Q: What surface of the target does the binder cover?

A: It covers a patch of loops and strands, edged by helices, on a helix-turn-helix transcriptional regulator from Megamonas. Valines and isoleucines lie there among mostly positive side chains. All the structures and binding effects described here are computed, not measured.

Q: The target's sequence is: MSRLQVFILAELNVAQAFKKVRGITVKELADRIPIKSPVDTVYRNIKILIDEGFVEKGIKVGKSDSYYITEAGIVALKKEKN

The starting design, a 68-residue minibinder, is: SSEEEEEEMILAIARMIRRAKSDEEAIAVAEGILRYLESGNAKGYEKVIKFIRRALRALREEVAEEQQ

Structure prediction before any mutation:
Amino acid sequence: MSRLQVFILAELNVAQAFKKVRGITVKELADRIPIKSPVDTVYRNIKILIDEGFVEKGIKVGKSDSYYITEAGIVALKKEKN
Amino acid sequence: SSEEEEEEMILAIARMIRRAKSDEEAIAVAEGILRYLESGNAKGYEKVIKFIRRALRALREEVAEEQQ
Repeated sequence: MSRLQVFILAELNVAQAFKKVRGITVKELADRIPIKSPVDTVYRNIKILIDEGFVEKGIKVGKSDSYYITEAGIVALKKEKN
Repeated sequence: SSEEEEEEMILAIARMIRRAKSDEEAIAVAEGILRYLESGNAKGYEKVIKFIRRALRALREEVAEEQQ
């Protein structure tokens, strides 16, 4: 996983975004992760994490899609932090 | 009320739901806000109401699954 992907998973985990109703938007993620990254770059990496099974789309929040971390994503995050 | 104000309200409500200690607590919060808005303040809050109803549907589905 890239460093940005690790930060995305870490933020979803800290925010307890574990279910579709508790998903976080790309804009909020971009604002909260410690690496300053354009919203578009964060979104592209979220798509990669979805393809890996580590993130899933949550409910829409206003006009924006939201995202949450899966059990597989939590396991992957723990391996990276160790 | 503006589109920006509605978006900020939706974000605030989404954060309250995310931080609730249980799905039942999240439902209670969402229902309370919905009741307040529908009691006489619904004009100008259509997008907020739409979001709350979406969130309630998802929450109720989660609770039903947990009771299986």

How do they meet?

A: On binder helix 1, Ile10 and Ala14 rest against target Val61, while Arg18 forms a salt bridge with target Glu28. Binder residues around that helix's end make backbone hydrogen bonds to target Arg22. On helix 3, Phe51 covers target Ile59 and Val61, and Ala58 and Leu59 meet target Val21.

Q: What does editing the binder's alanine 58 to histidine and glutamate 62 to asparagine do to the interaction?

A: It tightens the predicted interaction greatly, and both edits are carried forward. On helix 3, His58 keeps alanine's contact with target Val21 and also reaches target Ile59. Asn62 settles against target Lys19, which glutamate only grazed. Elsewhere, binder Glu7 gains packing against target Gly62 and Lys63, though binder Glu61 loses its salt bridge to target Lys20 and binder Arg19 nears the like-charged target Arg32. Fuller packing may explain the gain, but neither edit can be credited alone.

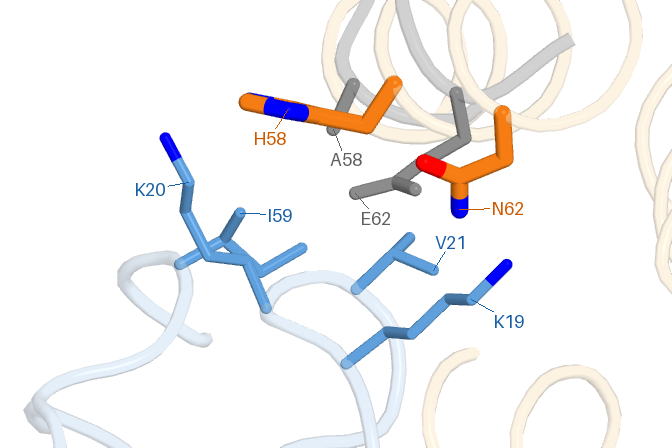
Alanine 58 to histidine and glutamate 62 to asparagine, with old side chains gray, new ones orange, and target Lys19, Lys20, Val21 and Ile59 blue. Dashes in these pictures mark polar contacts in a single prediction; only those that persist from model to model count as bonds in the text.

Q: Does the variant with arginine 18 to glutamine and phenylalanine 51 to methionine lose affinity?

A: Yes, predicted affinity falls far below the best design so far. No reliable bound arrangement emerges, so the new contacts are unknown. Glutamine lacks the charge that paired Arg18 with target Glu28, and flexible methionine may cover target Ile59 and Val61 less well than an aromatic ring.

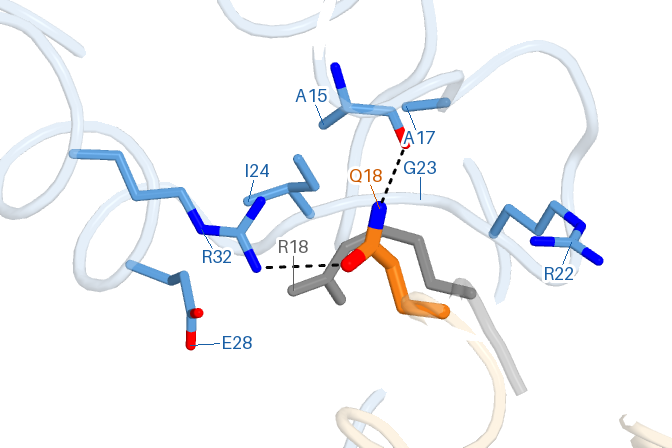
Arginine 18 to glutamine, near target Arg22, Ile24, Glu28 and Arg32.

Q: Up, down, or flat: binding after arginine 19 to isoleucine and glutamate 66 to tyrosine?

A: Down, in the prediction. Ile19 removes a positive charge from helix 1 near target Arg32 but finds no lasting contact. On helix 3, Tyr66 trades a salt bridge with target Lys19 for a hydrogen bond, which perhaps costs more than the relieved repulsion returns.

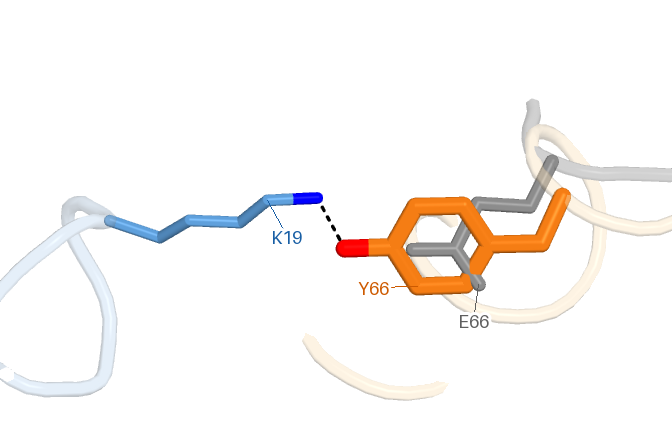
Glutamate 66 to tyrosine, beside target Lys19.

Q: What happens to the interaction with arginine 15 to alanine and leucine 59 to phenylalanine?

A: It is predicted to loosen sharply. Binder Arg15 only brushed target Glu28, while Leu59 sat against target Val21. Phenylalanine may be too bulky there, but the variant cannot be placed with confidence, and either edit could be responsible.

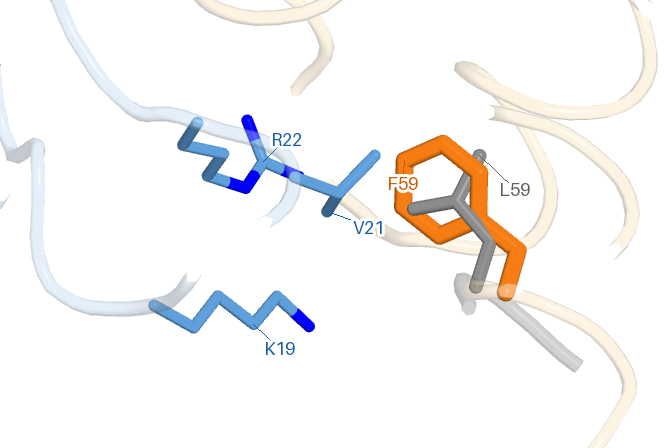
Leucine 59 to phenylalanine, with target Lys19, Val21 and Arg22.

Q: Is affinity lost with glutamate 3 to glutamine and glutamate 7 to proline?

A: Yes, a large loss is predicted, with no dependable bound structure. Both helix 1 glutamates engaged target Lys63, Glu3 through a salt bridge and Glu7 through packing and a hydrogen bond to its backbone. Proline cannot supply that side-chain bond and may distort the helix.

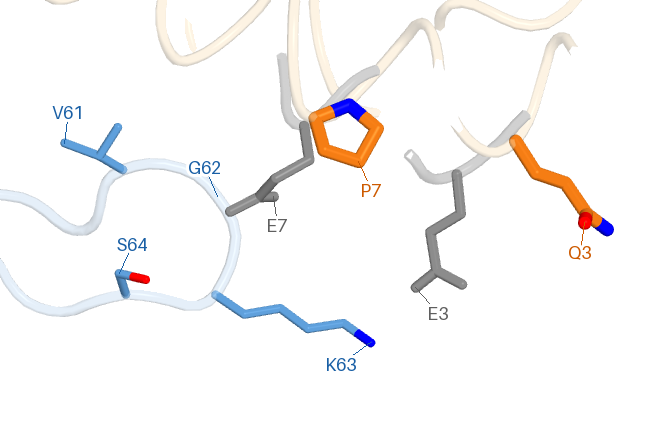
Glutamate 7 to proline and glutamate 3 to glutamine, beside target Val61 through Ser64.

Q: Is binding up, down, or flat after glutamate 3 to tyrosine, glutamate 7 to tyrosine, arginine 54 to tyrosine and histidine 58 to isoleucine?

A: Far down, as computed. The variant replaces both acids facing target Lys63, the arginine bonded to target Lys60's backbone, and the histidine spanning target Val21 and Ile59. Its placement is uncertain, and the effects cannot be separated.

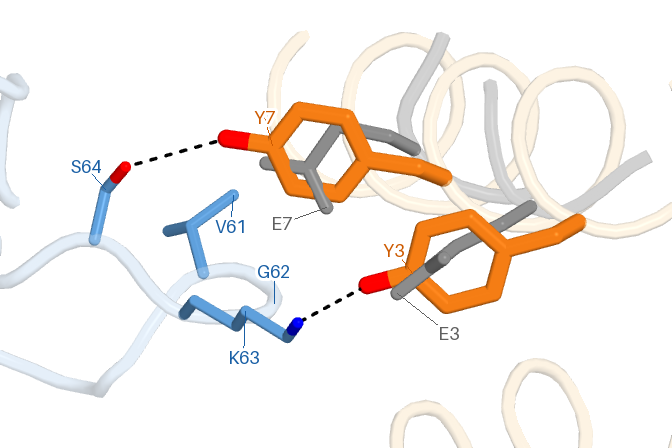
Glutamate 7 to tyrosine and glutamate 3 to tyrosine, near target Gly62 and Lys63.

Q: Say what leucine 11 to histidine and glutamate 46 to arginine do to the interaction.

A: They tighten the modelled interaction greatly, making this the best design so far. On helix 1, Leu11 hardly reached target Thr25 and Val61. His11 lies against that valine and hydrogen bonds to its backbone, as a ring bearing polar nitrogens can. This plausibly explains the gain. Binder position 46 has no stable target contact before or after, though an indirect contribution remains possible.

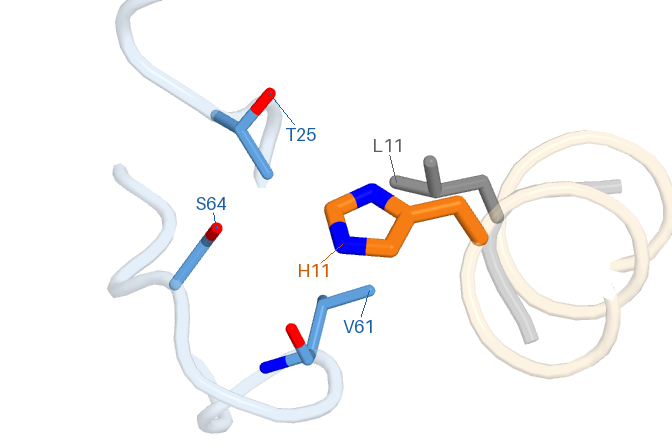
Leucine 11 to histidine, with target Thr25, Val61 and Ser64.

Q: Does affinity drop with glutamate 7 to proline, isoleucine 10 to threonine, asparagine 62 to histidine and glutamate 65 to arginine?

A: Yes, predicted affinity drops steeply, leaving no trustworthy view of the contacts. Proline again threatens helix 1, and threonine offers target Val61 and Gly62 less nonpolar surface than Ile10 did. The helix 3 edits, both near target Lys19, may also contribute.

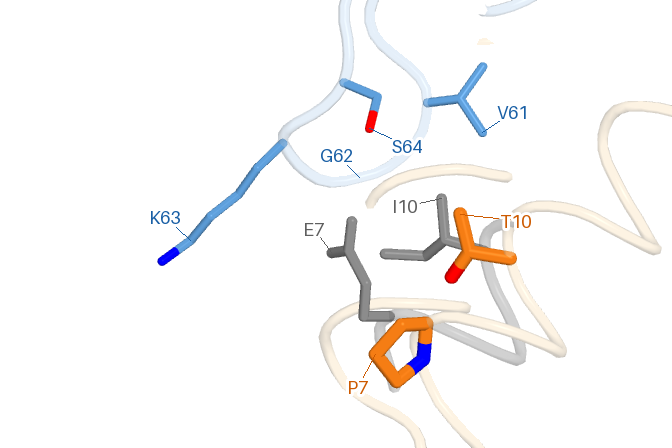
Glutamate 7 to proline and isoleucine 10 to threonine, beside target Val61 through Ser64.

Q: Which way does binding go after isoleucine 17 to aspartate and arginine 18 to serine?

A: Far down, by prediction. Both original residues made backbone hydrogen bonds to target Arg22, and Arg18 also reached target Ile24 and Glu28. The new arrangement is unresolved, but serine is probably too short for those side-chain contacts, and aspartate may unsettle the helix.

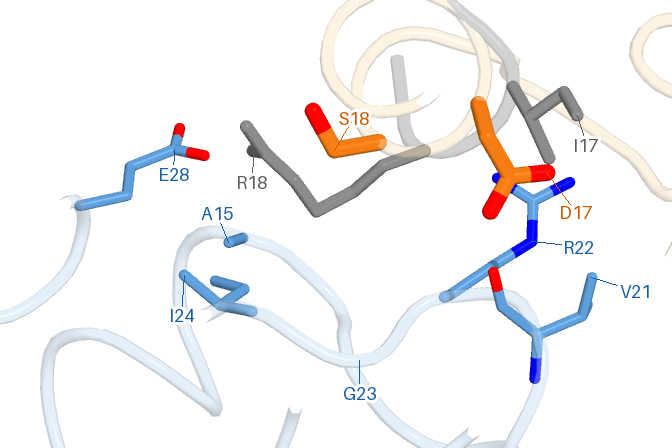
Arginine 18 to serine and isoleucine 17 to aspartate, overlaid on the earlier design's pose near target Arg22, Ile24 and Glu28.

Q: How do lysine 43 to arginine and glutamate 61 to arginine affect the interaction?

A: Nothing notable changes; the predicted interaction holds. Neither helix 3 position consistently touches the target before or after, which may be why even a charge reversal is tolerated. The edits are not kept.

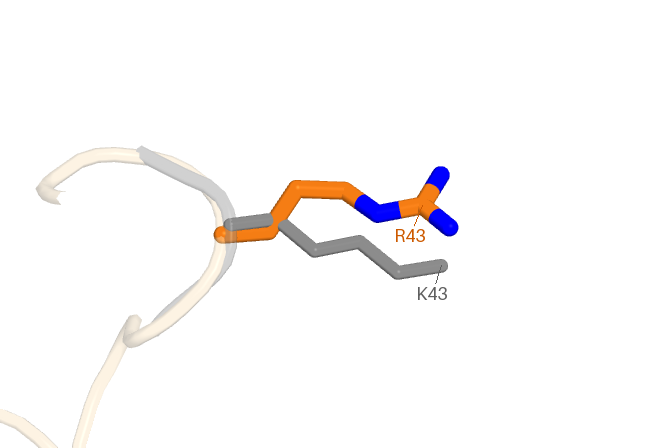
Lysine 43 to arginine, with no target residue close enough to draw.

Q: Does the variant with arginine 18 to histidine and alanine 20 to aspartate lose affinity?

A: Yes, it is expected to lose a great deal. His18 contacts target Val21 and Arg22 but gives up arginine's packing against target Ile24 and salt bridge with target Glu28. In the binder's loop, Asp20 loses alanine's backbone hydrogen bond to target Arg22, while binder Lys21 gains one. The new contacts apparently fail to compensate.

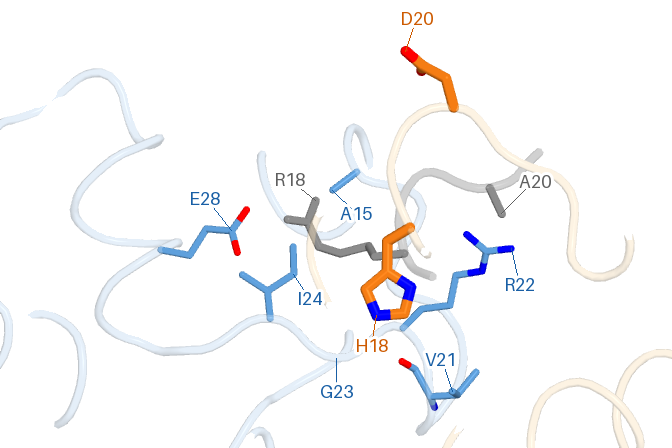
Arginine 18 to histidine and alanine 20 to aspartate, with target Val21, Arg22, Ile24 and Glu28.

Q: Up, down, or flat: glutamate 7 to asparagine, isoleucine 10 to phenylalanine, isoleucine 17 to glutamine and arginine 18 to isoleucine?

A: Predicted binding is far down, and the binder's position is unclear. These edits alter helix 1 from its contacts with target Val61 through Lys63 to those with target Arg22 and Glu28. Isoleucine cannot replace Arg18's salt bridge, though that is only one possible cause.

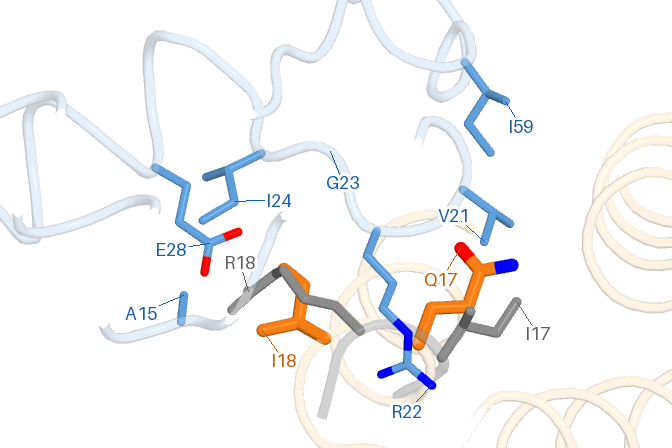
Arginine 18 to isoleucine and isoleucine 17 to glutamine, overlaid on the earlier design's pose near target Arg22, Ile24 and Glu28.

Q: What do glutamate 7 to glycine, isoleucine 10 to methionine, arginine 18 to glutamate and leucine 59 to isoleucine do to the interaction?

A: They loosen it severely in the prediction, which offers no convincing complex. Glu18 may repel target Glu28, arginine's former partner, and glycine has no side chain for target Lys63. The other edits reshape side chains that met target Val61 and Val21.

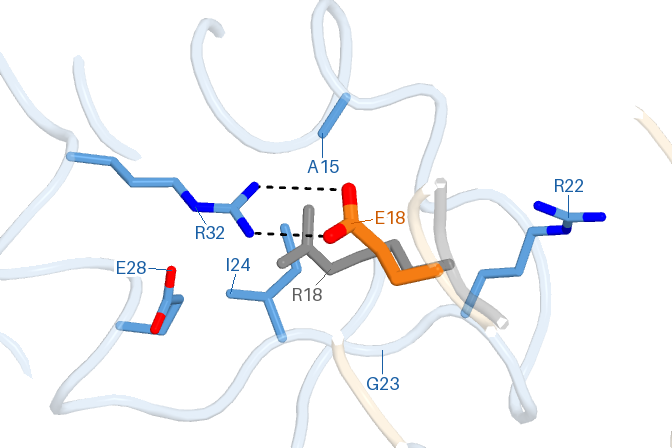
Arginine 18 to glutamate, near target Arg22, Ile24, Glu28 and Arg32.

Q: Is affinity lost with alanine 20 to serine, aspartate 23 to asparagine, valine 29 to alanine and arginine 54 to glutamate?

A: No, it gains predicted affinity and becomes the best design so far. Ser20 keeps the loop's backbone hydrogen bond to target Arg22 and adds one through its hydroxyl. On helix 2, Asn23 hydrogen bonds to that arginine in place of a salt bridge, while position 29 stays off the interface. Glu54 skims target Ile59, where Arg54 no longer had a lasting contact. Bonding around target Arg22 may help, but no edit is isolated.

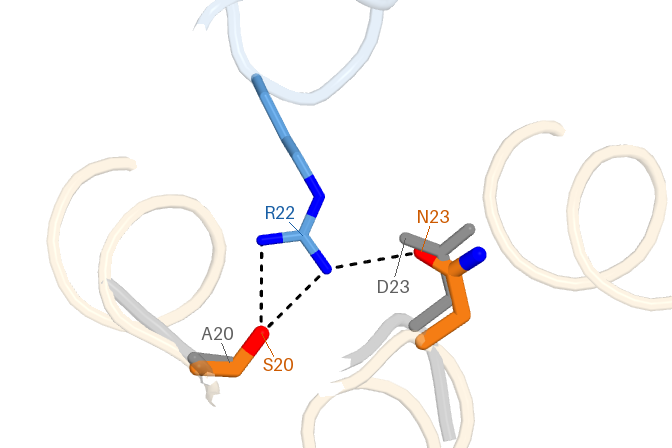
Alanine 20 to serine and aspartate 23 to asparagine, beside target Arg22.

Q: Does binding rise, fall, or stay flat after glutamate 7 to threonine and glutamate 65 to tryptophan?

A: It is computed to fall a long way. Binder Glu7 lay against target Gly62 and Lys63, bonding to the latter's backbone, and Glu65 had come to form a salt bridge with target Lys19. Neither replacement holds a contact, suggesting that glutamate's reach or charge matters at one or both sites.

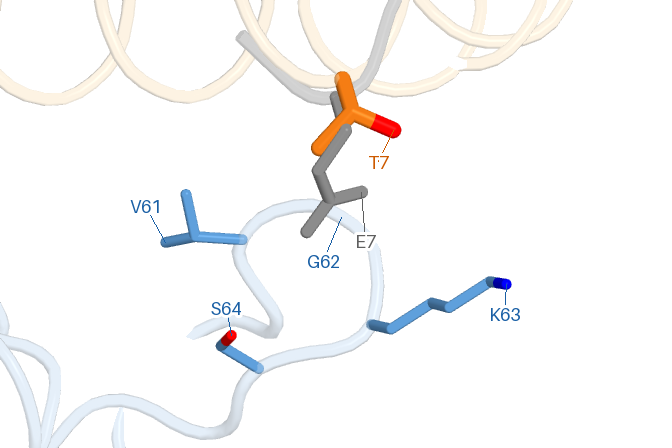
Glutamate 7 to threonine, beside target Val61 through Ser64.

Q: What becomes of the interaction after alanine 55 to phenylalanine and asparagine 62 to arginine?

A: It is predicted to loosen greatly. Ala55 scarcely met target Val21. Phe55 packs against target Val21 and Ile59, but binder Phe51 loses its hold on target Ile59 and Val61, so the rings may compete for space. Arg62 still touches target Lys19, now bringing a possibly repulsive positive charge.

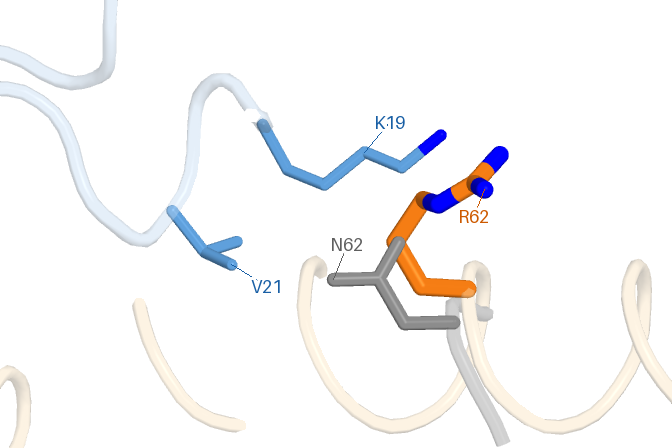
Asparagine 62 to arginine, with target Lys19 and Val21.

Q: Does the variant with glutamate 3 to aspartate and arginine 19 to glutamine lose affinity?

A: No, predicted affinity is about the same, and the edits are not kept. The shorter Asp3 loses the salt bridge to target Lys63, while Gln19 removes the like charge near target Arg32. These effects may cancel, or both may be small.

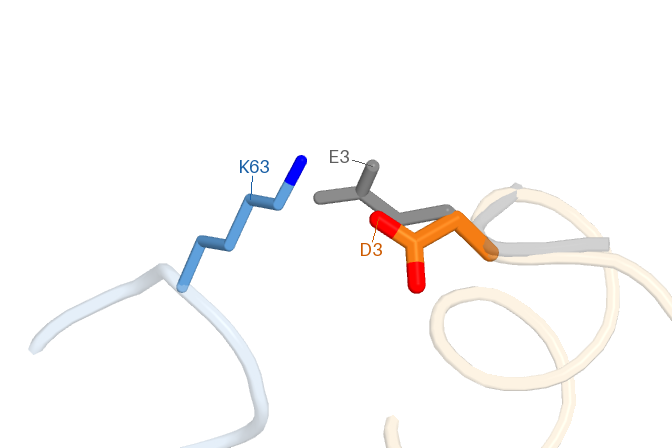
Glutamate 3 to aspartate, beside target Lys63.

Q: Up, down, or flat: binding after glutamate 54 to aspartate and asparagine 62 to aspartate?

A: Flat, as modelled, so the best design so far stands. Like their predecessors, Asp54 just brushes target Ile59 and Asp62 rests against target Lys19. The added negative charge yields no salt bridge.

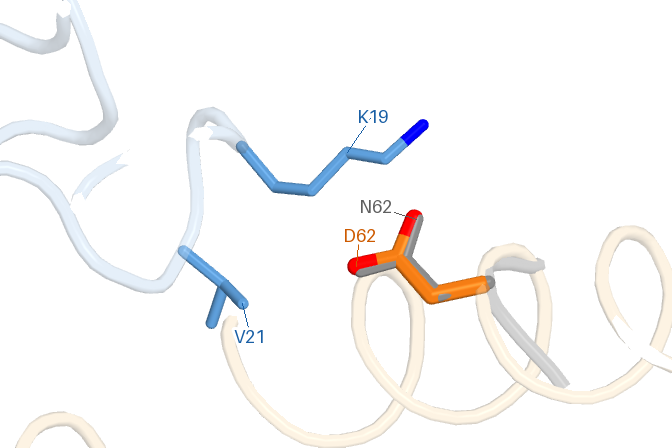
Asparagine 62 to aspartate, with target Lys19 and Val21.

Q: Which design is best overall?

A: The one carrying His11, Ser20, Asn23, Ala29, Arg46, Glu54, His58 and Asn62. It is predicted to bind far better than the start, with a confidently modelled interface.

Its sequence is: SSEEEEEEMIHAIARMIRRSKSNEEAIAAAEGILRYLESGNAKGYRKVIKFIREALRHLRENVAEEQQ

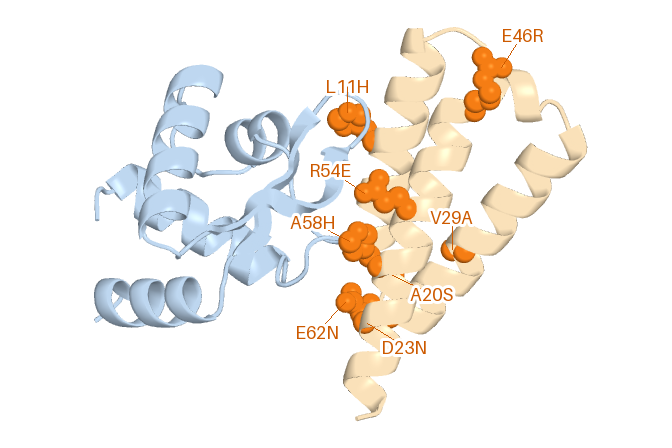
The whole final complex, with the target pale blue, the binder pale orange, and side chains that differ from the start as orange spheres.

Q: What does this target want from a binder?

A: The predictions favor nonpolar packing bordered by hydrogen bonds. On helix 1, that means Ile10 and Ala14 against target Val61, with His11 also bonding to its backbone. They favor a long acid at binder position 7 for target Lys63, and arginine at 18 for target Ile24 and Glu28. Small polar side chains at binder positions 20 and 23 suit target Arg22. On helix 3, Phe51, His58 and Leu59 cover target Val21, Ile59 and Val61, while Asn62 and Glu65 meet target Lys19.

They argue against replacing binder Glu7 or Arg18, putting proline in helix 1, adding bulk at 55 or 59, and placing positive charge beside target Lys19. Because every variant combines edits, each of these preferences remains an inference.